# Editing an antibody Fv against a DUF1450 protein

The target was a DUF1450 domain-containing protein from Chloroflexota.

Target sequence: MPKNSHKVKLALKYCGSCNPHVDLTRIARHLTKVAEARGDFQLVPLPEDGIDVVVILCGCPRACGNKAEVRARAGQSLLTAGESVNGRHVPEAHLPSTVEQELIKILDS

Starting Fv, with each chain numbered sequentially: VH: EVQLQESGPGLVKPSETLSLTCTVSGFSLTGYPVSWVRQPPGKGLEWLGVMTRSGTTHYNSVFKSRLTISKDNSKNQVSLKLSSVTAADTAVYYCARLAFSVNAIDYWGQGTLVTVSS VL: DIVLTQSPDSLAVSLGERATINCRASESVYLNYQDNLHWFQQKPGQPPKLLIYRASIRASGIPDRFSGSGSRTDFTLTISSLQAEDVAVYYCHQRKSKIQTFGGGTKVEIK

Predicted complex (target, then binder):
């Protein structure tokens, strides 16, 4: 019996209480395209069980969505907050590619 | 149902190459890294290396010069080769899966004893 | 490589009493907002079994008498009321990044 290939589960958590300084939908659309092109991970809803990575998308530096309960939903997490990824400054134009690069480091670890 | 099964010769002569295969089922090697871990009789666990999802390998520095880990995704197999073995390489050898959802090893094979003896 | 030092090497505890096992890392295992330190139980003749992951989270099916605590470099596994089936060797394990390591193990016996 052939087995289906198992994909890494990626969920997005939007920070809902900040006035956004950056366009988070550009990041989300980019990750969707990367998932389609690579085929080794898939985007799933946050309530799903067995999430491997959560990407916390915050439009401002306050990072209100970066809560322990959110991080506990997944084995690993990435934070983008305003013009930063995991606390490192990243110009808005480079946010989608930088999040992809950090995600690939996790996927290949 | 997730399973990992080690197989290979139980006896290997000194100076030869120890060669083992881990056959996996219930998951894809494109989604999960697999580590090799060994345990000499009466001693602790010793990590040897990992085959990542993408095909990259990382090795314990102690074994790096003698160790090769490879995989065949279509056959669901991860292989271990350890060259120039001595009696110190006598151990139970395990393969073990890393699950990103817990960020830890979540399933182990049953292990296979390899004895290095003349 | 991150060296994990477990103490004690062995421990004898009366049934129903508390067992405490320590693991110290030579450098912080904290990365990506989590402590990448895990605990395994190995009963005689069996492969290891995951007990606790990310320092404090019980794996599925693990009784609530097992708990983990600590952060960064100092970690503790506690068995609040030792049962006969808990006789085993316990290992801490880290997977912060590419290289994984195990502690030397702690043998738990009934006094």
């Amino acid at each position: 019996m052939p087995k289906n290939s198992h994909k890494v589960k990626l969920a997005l958590k939007y920070c809902g209480s900040c006035n956004p300084h950056v366009d988070l939908t550009r990041i989300a659309r980019h990750l969707t395209k990367v998932a389609e092109a690579r085929g080794d991970f898939q985007l799933v809803p946050l309530p799903e069980d067995g999430i491997d990575v959560v990407v916390i998308l915050c439009g401002c530096p306050r990072a209100c969505g970066n809560k322990a309960e959110v991080r506990a939903r997944a084995g690993q997490s990435l934070l983008t907050a305003g013009e930063s990824v995991n606390g490192r400054h990243v110009p808005e134009a480079h946010l989608p590619s930088t999040v992809e690069q950090e995600l690939i480091k996790i996927l290949d670890s | 149902e997730v399973q990992l099964q080690e197989s290979g010769p139980g006896l290997v002569k000194p100076s030869e190459t120890l060669s083992l295969t881990c056959t996996v089922s219930g998951f894809s090697l494109t989604g999960y890294p697999v580590s090799w871990v060994r345990q000499p009789p009466g001693k602790g666990l010793e990590w040897l290396g990992v085959m990542t999802r993408s095909g990259t390998t990382h090795y314990n520095s102690v074994f790096k010069s003698r160790l090769t880990i490879s995989k065949d995704n279509s056959k669901n197999q991860v292989s271990l080769k350890l060259s120039s073995v001595t009696a110190a390489d006598t151990a139970v050898y395990y393969c073990a899966r890393l699950a990103f959802s817990v960020n830890a090893i979540d399933y182990w094979g049953q292990g296979t004893l390899v004895t290095v003896s003349s | 490589d991150i060296v994990l030092t477990q103490s004690p090497d062995s421990l004898a505890v009366s049934l129903g009493e508390r067992a405490t096992i320590n693991c110290r890392a030579s450098e912080s295992v904290y990365l990506n907002y989590q402590d990448n330190l895990h605990w395994f139980q190995q009963k005689p003749g069996q492969p290891p079994k995951l007990l606790i992951y990310r320092a404090s989270i019980r794996a599925s099916g693990i009784p609530d008498r097992f708990s983990g605590s600590g952060s960064r470099t100092d970690f503790t596994l506690t068995i609040s009321s030792l049962q006969a089936e808990d006789v085993a060797v316990y290992y801490c394990h880290q997977r912060k990044s590419k290289i994984q390591t195990f502690g030397g193990g702690t043998k738990v016996e009934i006094k």

All structures and outcomes here reflect how a structure prediction model saw the interface, and none was measured in a lab.

## The VH loops

The first design changed VH Phe100 to Lys in CDR-H3 and was predicted to bind worse than its parent, the starting Fv. Neither had a reliable pose on the target, so there were no contacts to compare. Trading an aromatic ring for a flexible, charged chain may have removed useful hydrophobic surface.

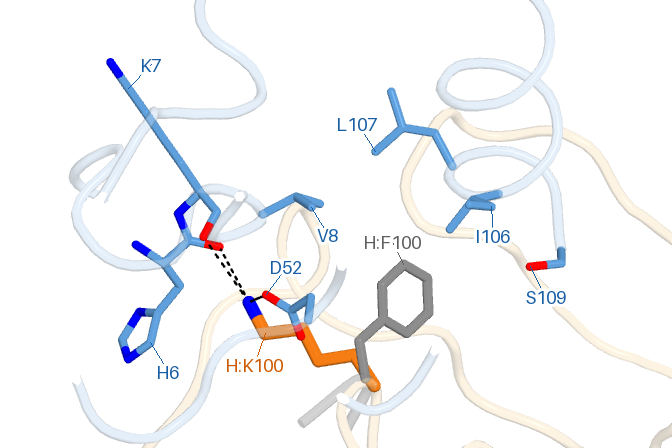
VH Phe100 to Lys near target Val8, Asp52 and Leu107, with the old side chain in gray, the new one in orange and target residues in blue. Only one of the repeated predictions is pictured each time, with dashes for its possible hydrogen bonds; only those that persist from model to model count as bonds in the text.

VH Ser28 to Gln, in CDR-H1, was predicted to be neutral. The binding mode stayed uncertain with either polar side chain, and the parent was kept.

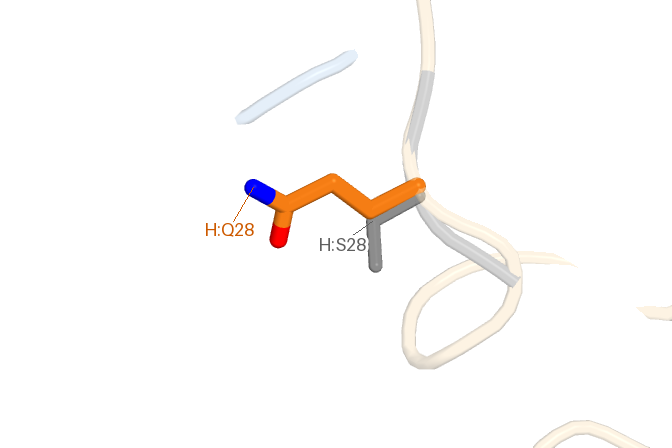
VH Ser28 to Gln, with the old binder laid onto the new pose and no target residue close enough to draw.

For VH Ser101 to Gly, in CDR-H3, the predicted effect was negative. Again the model could place neither version with confidence. Glycine removes a hydroxyl and loosens the backbone, and either could have mattered, but no contacts were available to settle it.

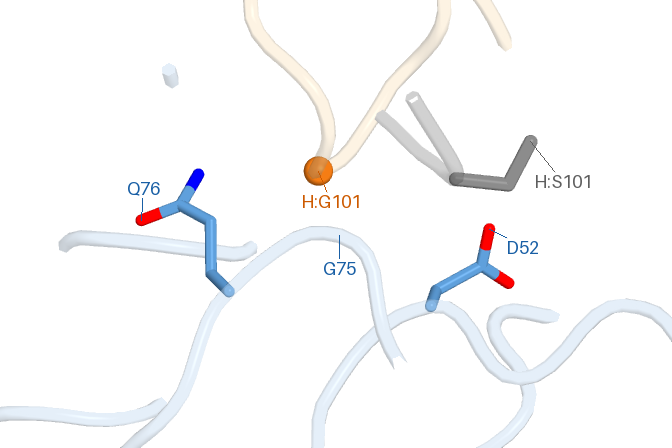
VH Ser101 to Gly near target Asp52, Gly75 and Gln76, with the old binder laid onto the new pose.

The next design combined VH Phe27 to Tyr in CDR-H1 with VH Thr52 to Glu in CDR-H2, and was inferior by the score. It added a hydroxyl at one site and a negative charge at the other, still without a settled pose. The loss could not be assigned to either edit, and both were dropped.

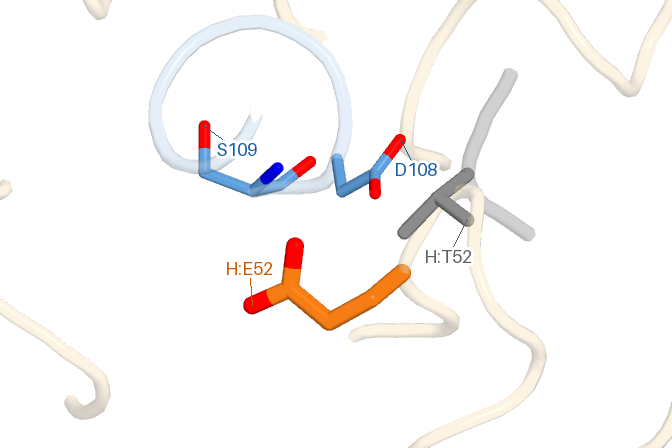
VH Thr52 to Glu, one of the two edits, near target Asp108 and Ser109.

## CDR-L3 and CDR-L1

VL Arg95 to Lys, in CDR-L3, was predicted to be beneficial. Where the parent had no dependable pose, this design had one, with Lys95 lying against Ser109 at the end of the target sequence. Lysine keeps the positive charge with a smaller tip than arginine, which may have been easier to accommodate. This design became the parent.

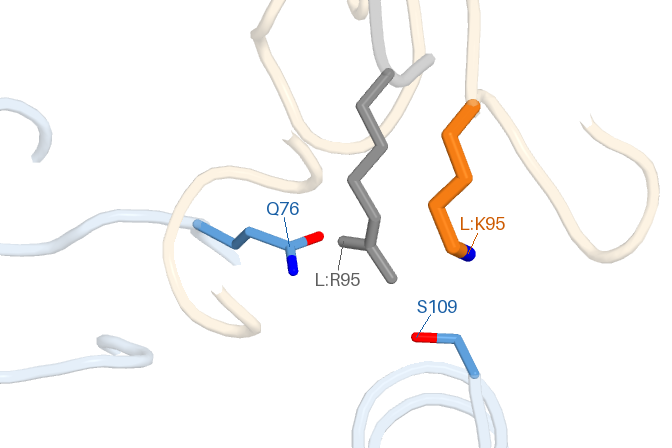
VL Arg95 to Lys with target Gln76 and Ser109.

Changing VL Tyr33 to Gly in CDR-L1 gave a design predicted to bind far more tightly. The tyrosine had rested against target Arg71, Ser77 and Leu79, whereas glycine only grazed Arg71 and Ser77. Next door, however, VL Asn32 now packed against target Gln76 and formed a backbone-to-backbone hydrogen bond with Ser77, both in a target strand.

The ring had probably been holding the loop away from that strand, and removing it let the main chains meet. The predicted gain came despite the loss of a salt bridge between VH Arg53 and target Asp40. Gly33 was carried forward.

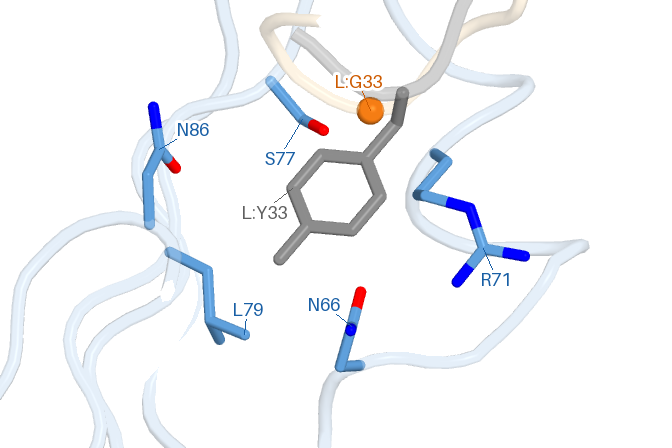
VL Tyr33 to Gly with target Arg71, Ser77, Leu79 and Asn86.

## CDR-H2 and the base of CDR-H3

VH His58 to Arg, in CDR-H2, left predicted binding about the same. Histidine had made no consistent contact, and arginine only brushed target Asp108. The charges were complementary, but such a glancing approach apparently added little, so His58 stayed.

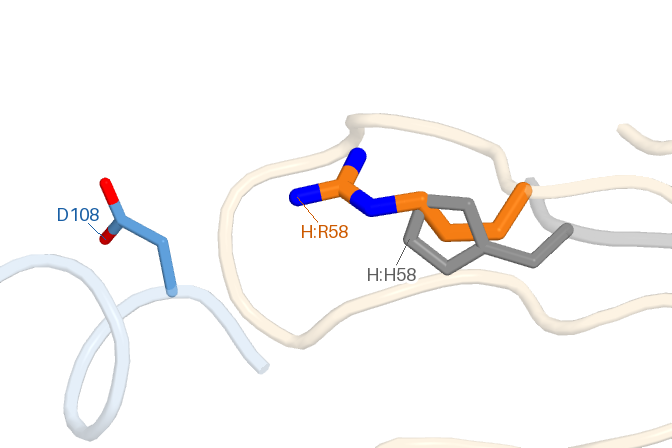
VH His58 to Arg beside target Asp108.

VH Arg97 to Gly, at the base of CDR-H3, was predicted to be strongly deleterious. Arg97 had no lasting contact with the target, yet without it the model could no longer place the Fv reliably. Target contacts therefore did not explain the result. An arginine here often supports the shape of CDR-H3, and glycine may have left the loop too loose. The edit was discarded.

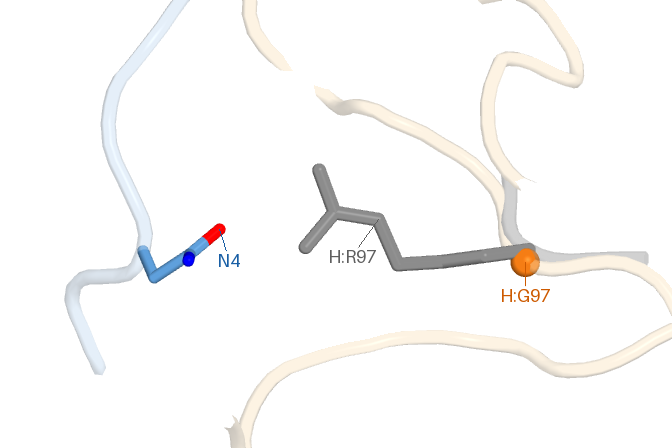
VH Arg97 to Gly near target Asn4, with the variant laid onto the parent's pose.

## Around target Gly75 and the C-terminal end

With VL Arg54 to Lys in CDR-L2, the design was predicted to bind better. Both side chains donated a hydrogen bond to the backbone of Gly75, in a target loop. Elsewhere, VH Ser101 gained a hydrogen bond to target Asp52, while VL Asn32 lost its hydrogen bond and packing with Gln76. The slimmer lysine may have kept the Gly75 anchor while letting the Fv settle a little differently. This became the new parent.

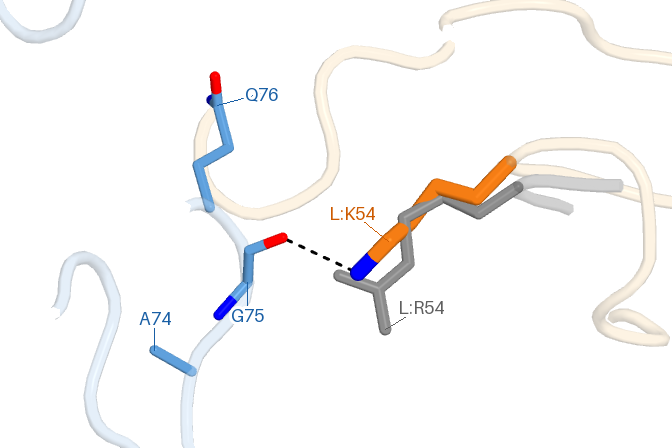
VL Arg54 to Lys with target Ala74, Gly75 and Gln76.

VH His58 to Arg was then made on this parent, and the predicted effect was neutral. Neither residue held a steady contact with the target. VH Gly26 and Phe27 picked up contacts with target Asn4, and VL Asn32 regained its hydrogen bond to Gln76, but these distant shifts brought no net gain. The parent remained unchanged.

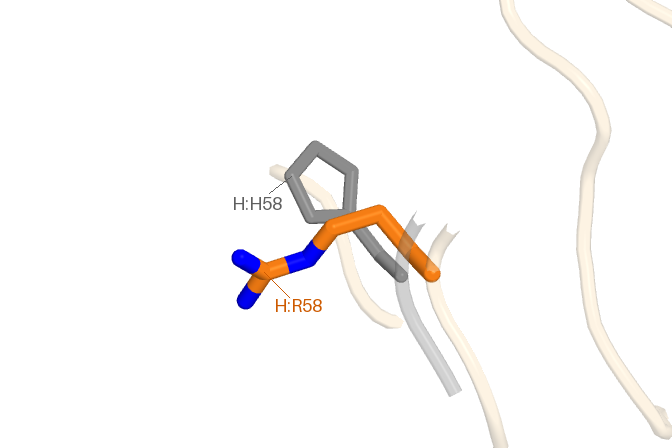
VH His58 to Arg, with no target residue close enough to draw.

Replacing VL Gly33 with Asp in CDR-L1 was predicted to make binding much weaker. Glycine had sat lightly against target Arg71 and Ser77, and with aspartate the pose became uncertain. An acid might have been expected to pair with Arg71, but both Asp and Tyr fared much worse than Gly here. That suggested a need for minimal bulk, or for a backbone shape that glycine adopts easily. Gly33 was retained.

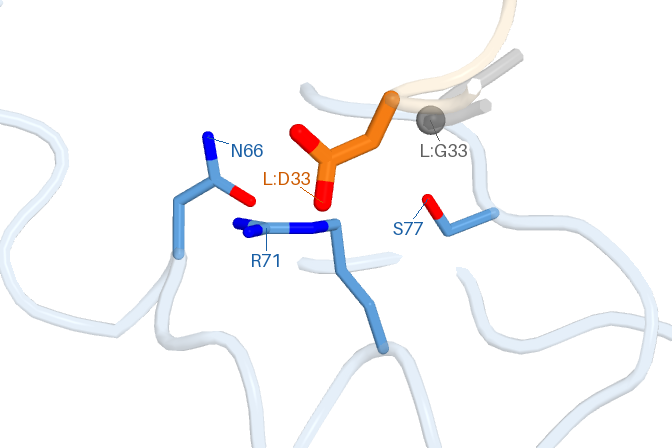
VL Gly33 to Asp near target Asn66, Arg71 and Ser77, with the variant laid onto the parent's pose.

VH Asn103 to Tyr, in CDR-H3, was inferior to the parent by the score. Asparagine had made only slight contact with target Gln76 and Ser109. Tyrosine packed against both and hydrogen-bonded to Ser109 and the backbone of Ile106. VL Asn32 also gained contacts with Gln76, and VL Lys54 with the Ala74 backbone.

Against these gains, the backbone of VH Phe100 lost its hydrogen bond to target Gln76. The large ring may have pushed CDR-H3 out of its preferred position, although the contacts alone did not clearly account for the decline. Asn103 stayed.

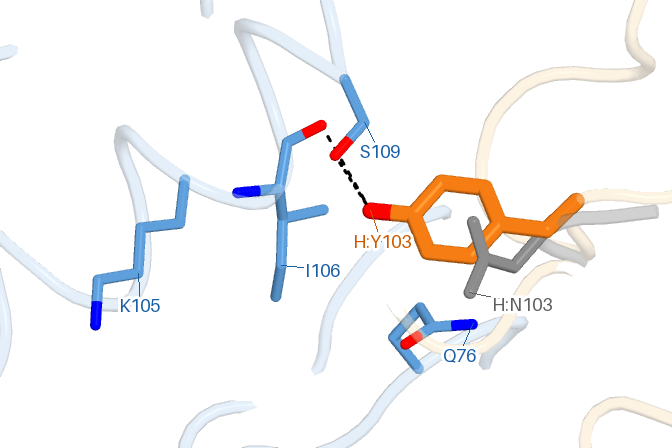
VH Asn103 to Tyr with target Gln76, Lys105, Ile106 and Ser109.

The predicted effect of VL Lys54 to Val, in CDR-L2, was strongly negative. Lysine had hydrogen-bonded to the target Gly75 backbone, and the valine design had no trustworthy pose. Valine is short and has no side-chain donor, so it could not reach that carbonyl as Lys and Arg both had. This likely cost the Fv an anchor, and Lys54 was kept.

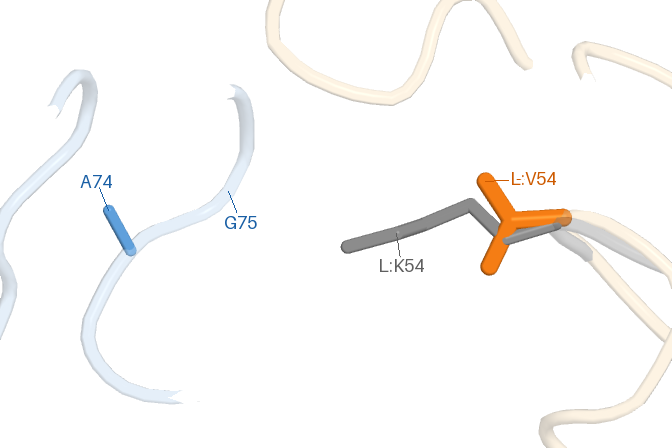
VL Lys54 to Val near target Ala74 and Gly75, with the variant laid onto the parent's pose.

## CDR-H2 and CDR-L3

A design pairing VH His58 to Arg in CDR-H2 with VL Ile99 to Pro in CDR-L3 was predicted to bind more tightly. Arg58 just reached target Asp108, which histidine had not, and neither Ile99 nor Pro99 made steady contact. The larger changes lay elsewhere. VH Tyr32 packed against target His6, VH Arg53 met Val8, and VH Ser54 hydrogen-bonded to Asp108. Meanwhile VH Pro33 and Thr52 left Ser109, and the VH Phe100 backbone lost its bond to Gln76.

Arg58 alone had been neutral on this same parent, so the proline seemed necessary, perhaps by stiffening CDR-L3 and shifting how the neighboring VH loops sat. It was never tested alone, so the two edits may have worked together. Both were carried forward.

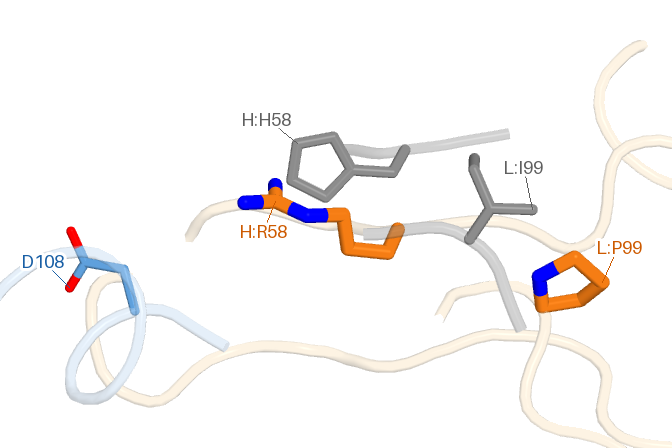
VH His58 to Arg and VL Ile99 to Pro, with target Asp108.

VL Lys98 to Tyr, also in CDR-L3, was predicted to bind worse. Lysine had made no persistent contact, and tyrosine only skimmed target Ser109. VH Phe100 recovered its backbone bond to Gln76, and VH Ser101 packed against Asp52, but the newly gained VH contacts with His6, Val8 and Asp108 all disappeared. The ring seemed to shift the Fv away from the parent's better fit, and the edit was not kept.

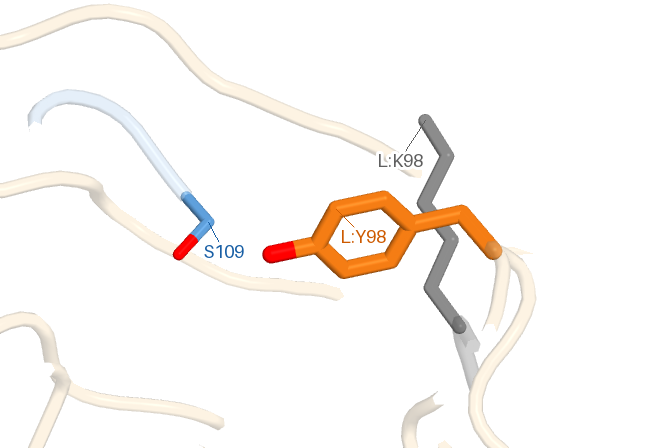
VL Lys98 to Tyr beside target Ser109.

## The whole interface

The best design carried VH His58 to Arg together with VL Tyr33 to Gly, Arg54 to Lys, Arg95 to Lys and Ile99 to Pro. It had a confidently modelled interface and was predicted to bind far better than the starting Fv.

Its sequence was: VH: EVQLQESGPGLVKPSETLSLTCTVSGFSLTGYPVSWVRQPPGKGLEWLGVMTRSGTTRYNSVFKSRLTISKDNSKNQVSLKLSSVTAADTAVYYCARLAFSVNAIDYWGQGTLVTVSS VL: DIVLTQSPDSLAVSLGERATINCRASESVYLNGQDNLHWFQQKPGQPPKLLIYKASIRASGIPDRFSGSGSRTDFTLTISSLQAEDVAVYYCHQKKSKPQTFGGGTKVEIK

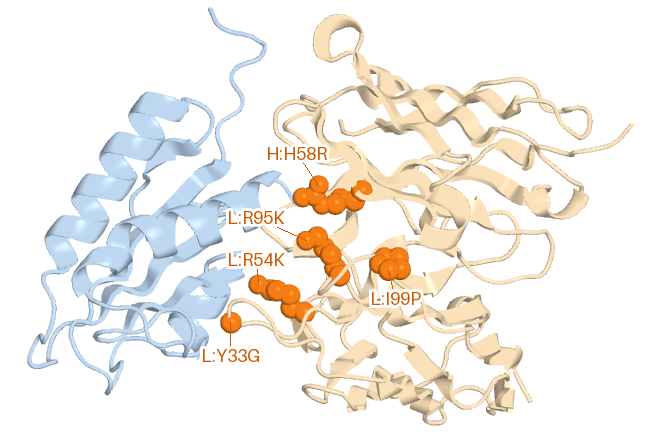
The whole complex, with the target in pale blue, the binder in pale orange and side chains that differ from the start as orange spheres.

The predictions favored a binder that closely gripped the target backbone from Ala74 to Ser77. Glycine at VL 33 bonded through its backbone to target Arg71 and apparently let VL Asn32 pair with Ser77 while bonding to Gln76 and Asn86. VL 54 needed a long hydrogen-bond donor, with Lys the best tried, to reach the Ala74 and Gly75 backbone. Small polar residues suited the adjoining part of CDR-H3, where VH Ser101 bonded to target Asp52 and Gly75, and VH Asn103 to Gln76.

The other side of the modelled interface mixed hydrophobic packing with polar contacts. VH Phe100 and Arg53 both covered target Val8 and Leu107, and Arg53 formed a salt bridge with Asp40 despite lying near the like charge of Arg38. VH Tyr32 rested on His6, while VH Thr52 and Ser54 met Asp108. Behind these contacts, the predictions favored Arg at VH 97, Lys at VL 95, and Pro at VL 99 alongside Arg at VH 58.

They disfavored Tyr or Asp at VL 33, a short hydrophobic residue at VL 54, glycine at VH 97, and tyrosines reaching toward target Ser109 from VH 103 or VL 98. Lys at VH 100 and Gly at VH 101 also fared worse, though both were tried only before a reliable pose had emerged.